# Fitting a minibinder to the helical surface of a hemerythrin-like protein

Picture a patch of protein built mostly from helices, with nonpolar side chains in the middle, a proline-containing turn at one side, and glutamates and glycines at the other. This is the surface our 74-residue minibinder covers, and it belongs to a hemerythrin-like domain-containing protein from Planctomycetia.

Here is the target: MSPDPSELTFHKIQEQHRRLADLLKRIETLLERRSGPPQEVVQLLGQLGDQLVKHFETEETGGYFTEALLHAPQLVARANALMLQHPKMTQRSRELGGAADPETSPEAWWEQTRERFAAFRAELHEHERAEDGLIQEVYMRDIGSHD

And here is the starting binder: SRELFNELSEIFENNPDLLRFFEDQIKKFRESKDFDEFLKNFEESWKKEFGGKFPKEKYDVFKRFFEFVRKRRQ

Co-folded model of the target and the binder:
């Protein structure tokens, strides 16, 4: 039995979600401690950006949204709006660990970075919830209920 | 495929007739067992329904969608 390409994409996305969740937790832990060299958290924030690029590419090229459109073409505007968020979120994730201006104290840098990370994490959560809601609406609809 | 979705979204927002046509063609696509025959019928349906009313670029967006999905299915 050959795996369905859509099933392979779905499994890959679930694995990426798990890796993102682990990375987010590690970053949160370091930001709550506010100790040690900031280079570690900056490195993890960079990894988050890289993982998000890969994750969004998987969603966009793996047929995740295209298959949904086959079932519910009228939802294309919602799918498009979600996909348009991807480059914005990638850019924002890359700015999370940006070098503080030279006038920013270490304590201020930690607090500002923690605040930006928390805001970004909330935005990412809302984005993923909206994607799940769209996919659930598409696939929970009975195909042929109106034929 | 982000660009493809943006193009489709703009088409449907401005042209309800094209959304209805696309929905009909998706049904035929899902029922088809021969992609080349589907494309031939799709082109004929486009010409019959619209007769040149819309620029070729909109037809090409729909065609690219079906080609992308076919590539993924097989």
């Amino acid at each position: 039995m050959s795996p369905d390409p859509s099933e392979l994409t779905f499994h890959k996305i679930q694995e990426q979600h798990r890796r993102l969740a682990d990375l987010l937790k590690r970053i949160e832990t370091l930001l709550e401690r506010r100790s040690g060299p900031p280079q570690e958290v900056v490195q993890l924030l960079g990894q988050l950006g890289d993982q998000l690029v890969k994750h969004f590419e998987t969603e966009e090229t793996g047929g995740y949204f295209t298959e949904a459109l086959l079932h519910a073409p009228q939802l294309v505007a919602r799918a498009n709006a979600l996909m348009l968020q991807h480059p914005k979120m990638t850019q924002r994730s890359r700015e999370l660990g940006g070098a503080a201006d030279p006038e920013t104290s270490p304590e201020a840098w930690w607090e500002q970075t923690r605040e930006r990370f928390a805001a970004f994490r909330a935005e990412l959560h809302e984005h993923e919830r909206a994607e799940d809601g769209l996919i659930q609406e598409v696939y929970m609809r009975d195909i042929g209920s109106h034929d | 495929s982000r660009e493809l979705f943006n193009e489709l979204s703009e088409i449907f927002e401005n042209n309800p007739d094209l959304l209805r046509f696309f929905e009909d063609q998706i049904k035929k696509f899902r029922e088809s067992k021969d992609f080349d025959e589907f494309l031939k019928n799709f082109e004929e349906s486009w010409k019959k329904e619209f007769g040149g009313k819309f620029p070729k670029e909109k037809y090409d967006v729909f065609k690219r969608f079906f080609e992308f999905v076919r590539k993924r299915r097989q």

The binder reaches the patch mainly with its first, second and fourth helices. Every structure and outcome here is computed, with predictions of the interface standing in for measured affinities. We compare each design with the baseline, meaning the best design so far, and mutations always refer to the binder.

## 1. R2E, F29I, F65Y and F68D

The binder's Arg2 forms a salt bridge with target Glu60 and lies against target Met83 and Pro87. Binder Phe29, Phe65 and Phe68 together cover the target's Thr66, Leu69 and Leu70.

This design comes out behind in the prediction. It has no reliable docked arrangement, so we cannot read new contacts. Putting acids near an acidic rim may be costly, but no mutation is isolated.

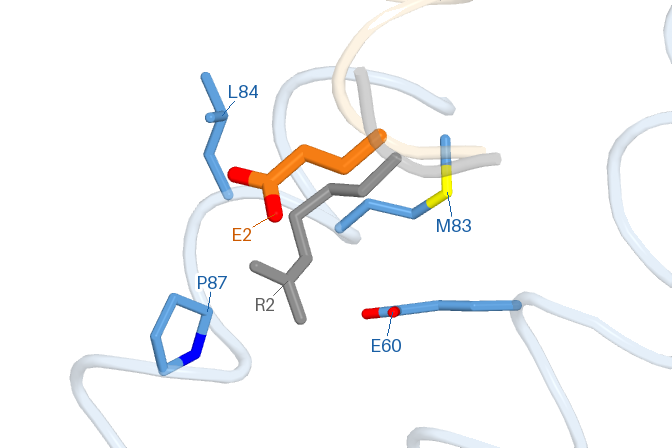
R2E beside target Glu60, Met83, Leu84 and Pro87, with the old side chain gray, the new one orange and target residues blue. Here and below, any dashes link polar atoms that lie close in one sampled model; only those that persist from model to model count as bonds in the text.

## 2. R2Q, F5S, E23K and F68K

Besides the Arg2 salt bridge, these mutations involve binder Phe5, which sits among target Phe65, Thr66, Leu69, Val76, Ala79 and Met83. Binder Glu23 touches target Pro73, and binder Phe68 touches target Thr66.

Together they are predicted to weaken binding greatly, and the model cannot place the binder with confidence. Serine would leave a largely nonpolar pocket underfilled, which is one plausible cause among several.

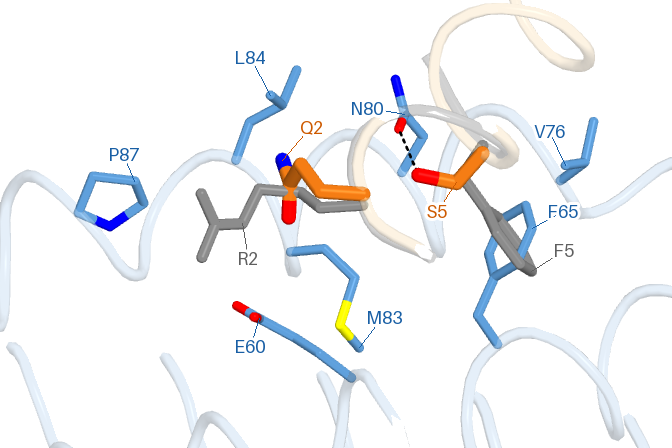
F5S and R2Q with target Glu60, Phe65, Val76, Asn80, Met83, Leu84 and Pro87.

## 3. L19F

On the binder's second helix, Leu19 rests against Pro73 in the target's turn.

The prediction puts this design ahead, and L19F enters the baseline. Phenylalanine keeps the proline contact and extends to target Gln74. Aromatic rings sit well against proline, so the broader face probably covers the turn better. Elsewhere, binder Arg72 gains a hydrogen bond to the backbone of target Thr61 and loses contact with target Gly63.

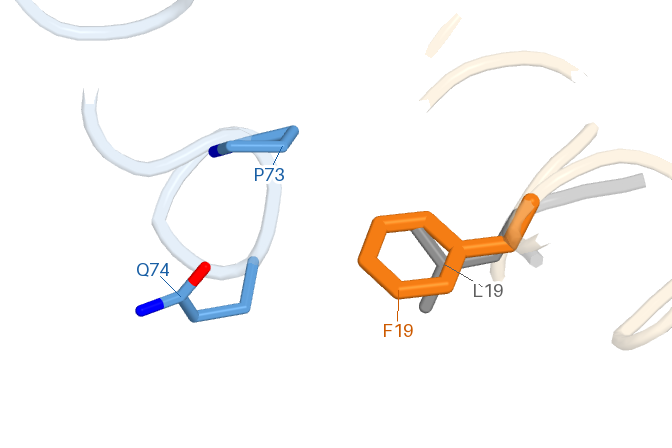
L19F beside target Pro73 and Gln74.

## 4. F29M

Further along that helix, binder Phe29 leans on target Leu70.

The mutation is predicted to weaken binding, so phenylalanine stays. Methionine only grazes the leucine, and small gains elsewhere, such as binder Phe22 reaching target Leu69, do not compensate. Being nonpolar seems insufficient here: a broad, rigid ring probably holds the contact better than a flexible chain.

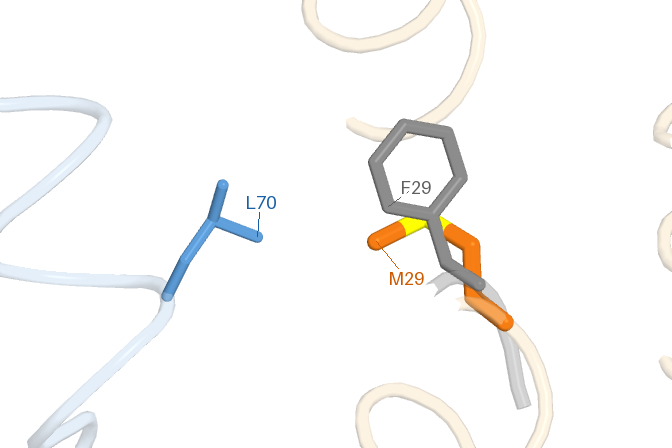
F29M beside target Leu70.

## 5. R2E

Now we reverse the charge of binder Arg2 alone, the residue that pairs with target Glu60 and lies along target Met83 and Pro87.

This design falls behind in the prediction and is set aside. The salt bridge is gone, and glutamate merely brushes target Asn80, Met83, Leu84 and Pro87. Arginine appears to do double duty, offering a charged tip to the acid and a long stem to the nonpolar neighbors.

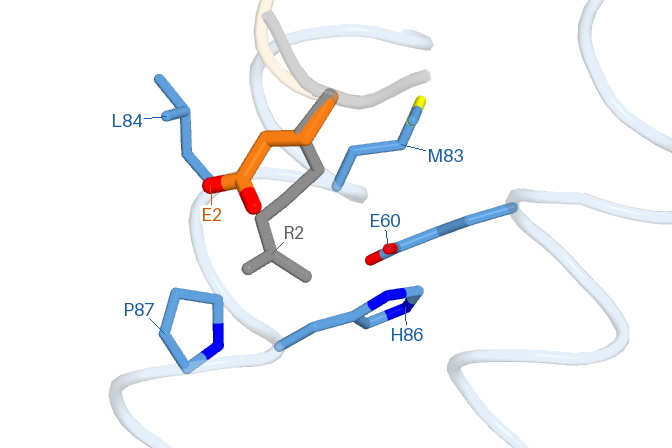
R2E with target Glu60, Met83, Leu84, His86 and Pro87.

## 6. N6M, F12D and F65N

Binder Asn6 hydrogen-bonds to target Asn80, and binder Phe12 covers target Val76. The binder's Phe65 spans target Thr66, Leu69 and Leu70.

The design comes out far behind in the prediction, with no trustworthy binding geometry. Replacing both rings with small polar groups probably strips away nonpolar cover, although we cannot apportion the loss among the mutations.

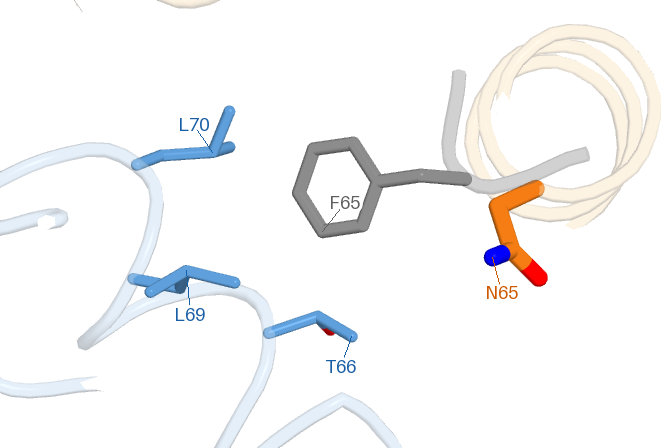
F65N, overlaid on the baseline pose, with target Thr66, Leu69 and Leu70.

## 7. F5L, S9N and K56E

Binder Phe5 occupies the pocket around target Leu69, Ala79 and Met83, while binder Ser9 touches target Asn80. Lys56, on the binder's fourth helix, has no lasting contact.

This combination is predicted to strengthen binding, and all three mutations join the baseline. Leucine touches target Leu69, Ala79, Asn80 and Met83, giving up Phe65, Thr66 and Val76. Binder Asn9 stays against target Asn80, and binder Glu56 remains off the interface. Binder Arg30 gains a salt bridge to target Asp142, while binder Arg73 loses one to target Glu67.

The pocket evidently tolerates a smaller nonpolar residue, but we cannot say which mutation brings the gain.

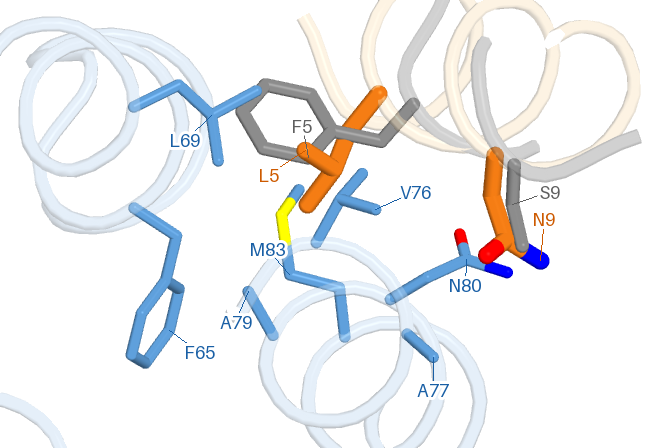
F5L and S9N with target Phe65, Leu69, Val76, Ala77, Ala79, Asn80 and Met83.

## 8. L8R, F19Y and R73M

Binder Leu8 sits at the fringe of target Leu69 and Val76. Binder Phe19 covers target Pro73 and Gln74, and binder Arg73 currently lies against target Leu70.

Predicted binding weakens sharply, and no dependable pose emerges. Arginine at binder position 8 would bring charge close to a nonpolar patch, which may matter. We learn little about tyrosine or methionine individually.

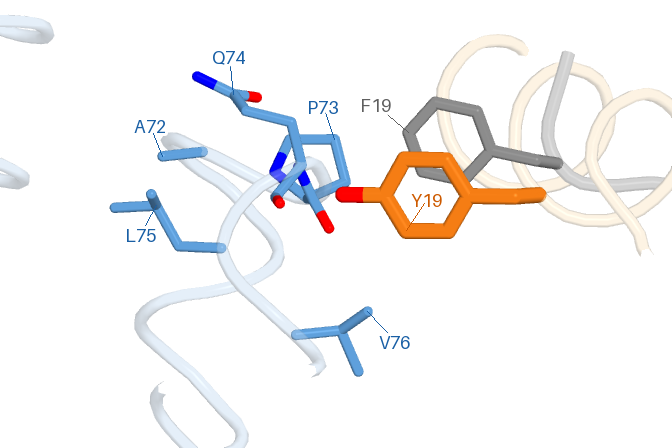
F19Y, overlaid on the baseline pose, with target Ala72, Pro73, Gln74, Leu75 and Val76.

## 9. N9Q

This mutation adds one methylene to binder Asn9, which rests on target Asn80.

The design comes out about level in the prediction, so we keep asparagine. Glutamine hydrogen-bonds to target Asn80 and reaches target Val76 and Ala77, while binder Asn6 loses its packing against that asparagine. The changes may offset each other. An extra hydrogen bond need not make a better design.

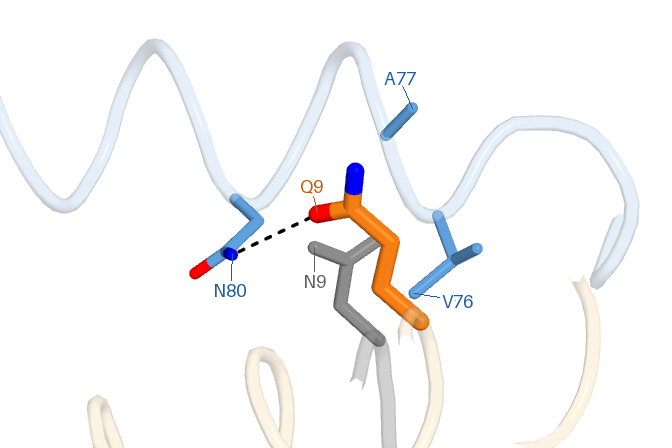
N9Q with target Val76, Ala77 and Asn80.

## 10. F65N

Here we change only the binder's Phe65, whose ring lies across target Thr66, Leu69 and Leu70.

The prediction places this design behind the baseline. Asparagine scarcely reaches target Leu69, and nearby contacts shift, with binder Phe22 moving from target Pro73 to Leu69. A short polar side chain probably cannot replace the cover the ring gives these leucines.

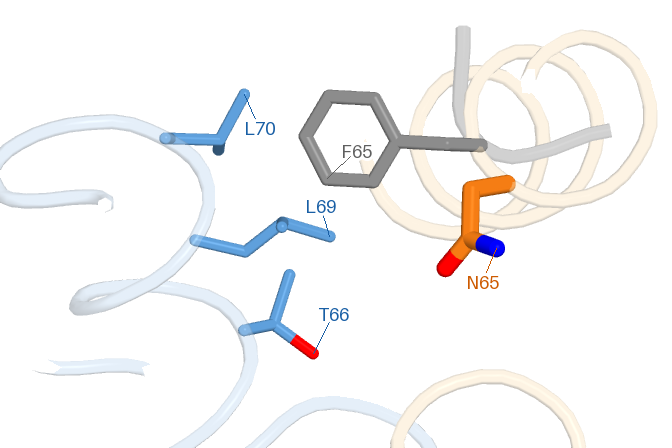
F65N with target Thr66, Leu69 and Leu70.

## 11. R72V

Near the end of the binder's fourth helix, Arg72 hydrogen-bonds to target Thr9 and the backbone of target Gly62. It also lies against target Gly62 and Glu67.

R72V is predicted to strengthen binding and is carried forward. Valine gives up the hydrogen bonds and settles against target Gly62 and Gly63, while binder Arg73 regains its salt bridge with target Glu67. Glycines leave the backbone exposed, and a compact side chain may fit there at less cost than a long, mobile one.

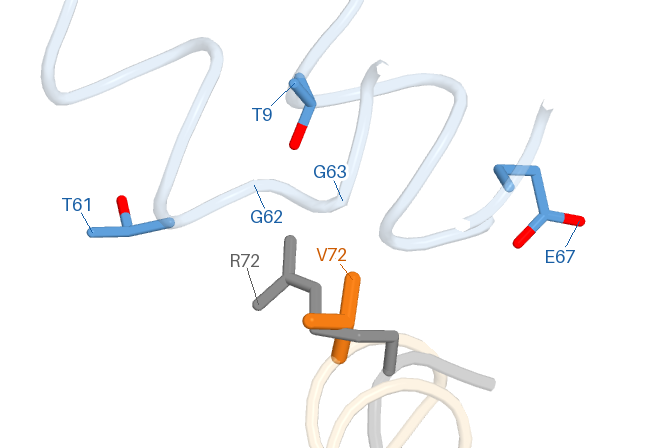
R72V with target Thr9, Thr61, Gly62, Gly63 and Glu67.

## 12. N9Q, F65Q and V69I

In this baseline, binder Asn9 touches target Ala77 and Asn80. Binder Phe65 covers target Thr66, Leu69 and Leu70, with binder Val69 also on Leu70.

The combination comes out behind in the prediction. Binder Gln9 again hydrogen-bonds to target Asn80, and binder Ile69 adds contact with target Glu67. Binder Gln65 bonds to the backbone of target Thr66 but leaves both leucines. Since N9Q was neutral earlier and F65N unfavorable, losing the ring is the likeliest explanation.

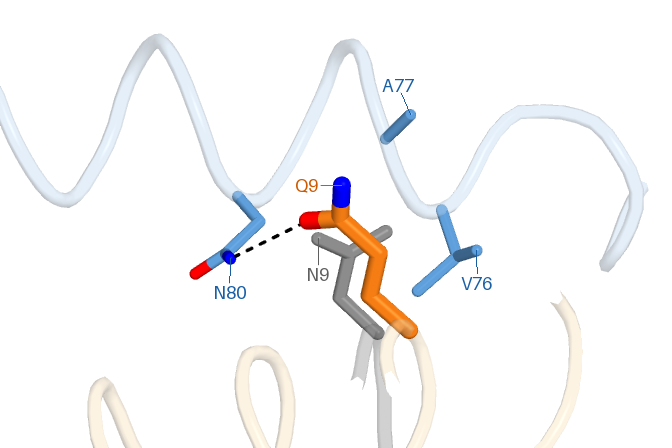
N9Q with target Val76, Ala77 and Asn80.

## 13. F12H, F19L and R73F

Binder Phe12 rests on target Val76, binder Phe19 on target Pro73 and Gln74, and binder Arg73 pairs with target Glu67.

The design is predicted to weaken binding substantially, and its placement is too uncertain to inspect. It reverses the favorable L19F, removes the charge needed for a salt bridge, and makes binder position 12 more polar. Any of these could contribute.

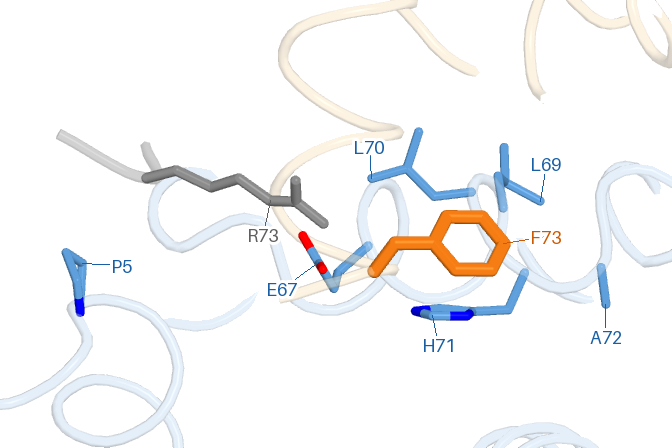
R73F, overlaid on the baseline pose, with target Pro5, Glu67, Leu69, Leu70, His71 and Ala72.

## 14. E43K

Glu43 sits on the binder's third helix and makes no persistent contact with the target.

Reversing its charge leaves the design far behind in the prediction. Lysine makes no persistent contact either, and binder Leu5 simply trades target Phe65 for Asn80. The contacts do not explain a loss this large. An effect on the binder's own fold or charge balance is possible.

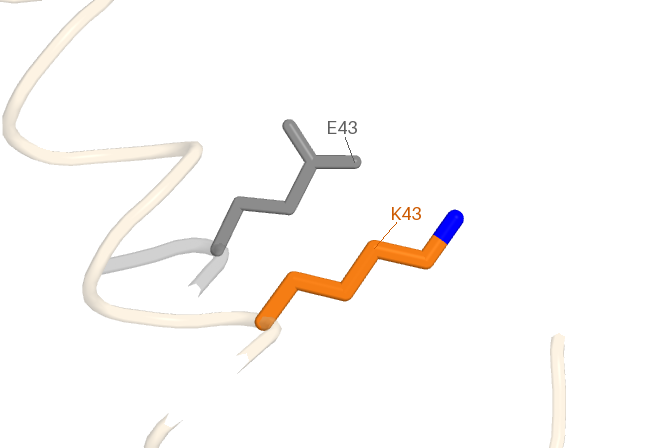
E43K, with no target residue close enough to be drawn.

## 15. L5R, F12L and R73K

Binder Leu5 nestles among target Phe65, Leu69, Ala79 and Met83. Binder Phe12 touches target Val76, and binder Arg73 pairs with target Glu67.

These mutations are predicted to weaken binding greatly. Binder Arg5 hydrogen-bonds to target Asn80 but leaves Leu69 and Ala79, and binder Ser1 loses its bond to the backbone of target Glu60. Binder Leu12 makes only glancing contact, while binder Lys73 preserves the salt bridge. Charge in the nonpolar pocket is the leading suspect, though it is not tested alone.

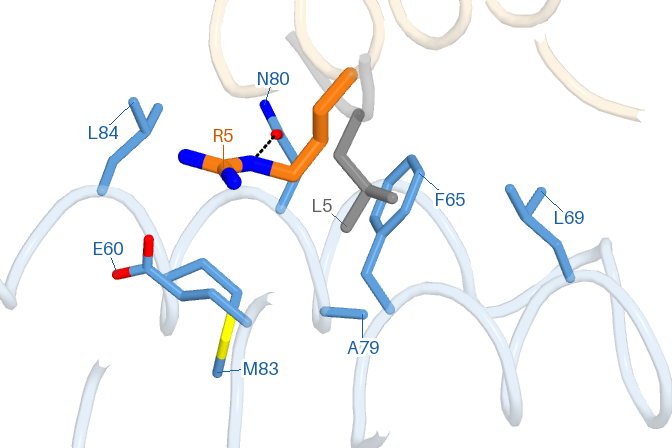
L5R with target Glu60, Phe65, Leu69, Ala79, Asn80, Met83 and Leu84.

## 16. N6K, F12L, R30L and F42L

Binder Asn6 hydrogen-bonds to target Asn80, binder Phe12 touches target Val76, and binder Arg30 hydrogen-bonds to target His71. Phe42, on the binder's third helix, has no regular target contact.

This design comes out ahead in the prediction, and all four mutations are kept. The binder's Lys6, Leu12 and Leu30 only skim the target, and its Leu42 stays off the interface. Binder Leu8 now meets target Val76, while binder Leu5 shifts from target Phe65 and Leu69 toward Asn80. These contacts offer no clear reason for the gain, and no single mutation can take the credit.

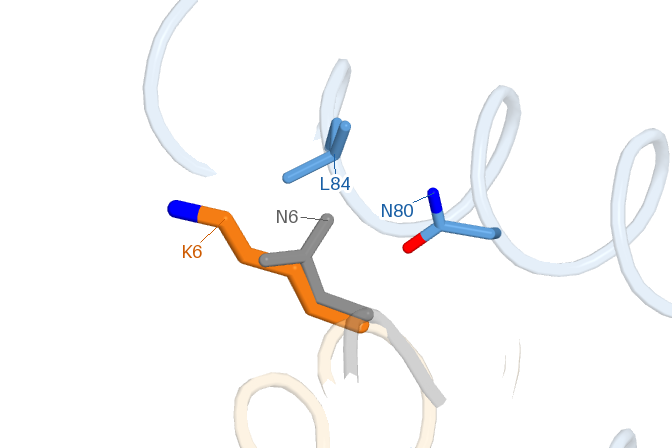
N6K beside target Asn80 and Leu84.

## What this target wants from a binder

Design 16 is the best overall, coming out far ahead of the start with a confidently predicted interface. It carries F5L, N6K, S9N, F12L, L19F, R30L, F42L, K56E and R72V.

Its sequence is: SRELLKELNEILENNPDLFRFFEDQIKKFLESKDFDEFLKNLEESWKKEFGGKFPEEKYDVFKRFFEFVRKVRQ

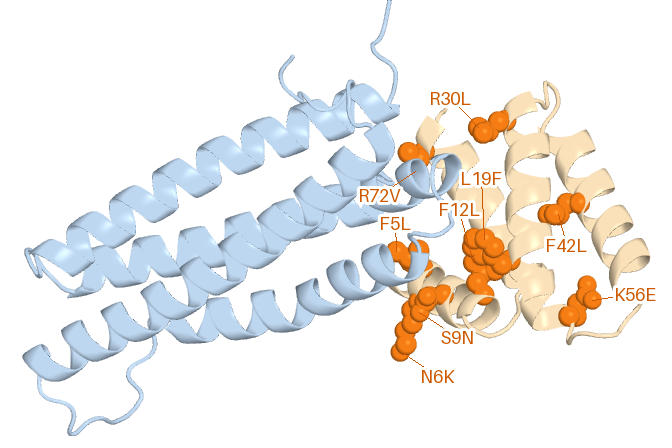
The final complex, with the target pale blue, the binder pale orange and side chains that differ from the start as orange spheres.

The predictions favor nonpolar cover across the middle of the patch. Single mutations support phenylalanine at binder position 19 for target Pro73 and Gln74, at 29 for target Leu70, and at 65 for target Thr66 and Leu70. Binder Phe22, Ile26, Phe68 and Val69 extend that cover, though none is tested alone. Binder position 5 appears to need a nonpolar residue, such as leucine, against target Ala79 and Met83.

At the rim, the predictions favor binder Arg2 opposite target Glu60 and a compact valine at binder position 72 against target Gly62 and Gly63. Binder Arg73 pairs with target Glu67, although its importance is less certain. Either asparagine or glutamine suits binder position 9, beside target Asn80.

They argue against an acid at binder position 2, methionine at 29, polar amides at 65 and probably polar or charged residues at 5. They also disfavor lysine at 43, even though it lies off the interface. Across these designs, covering the target's nonpolar surface with well-fitting side chains appears to count for more than adding hydrogen bonds.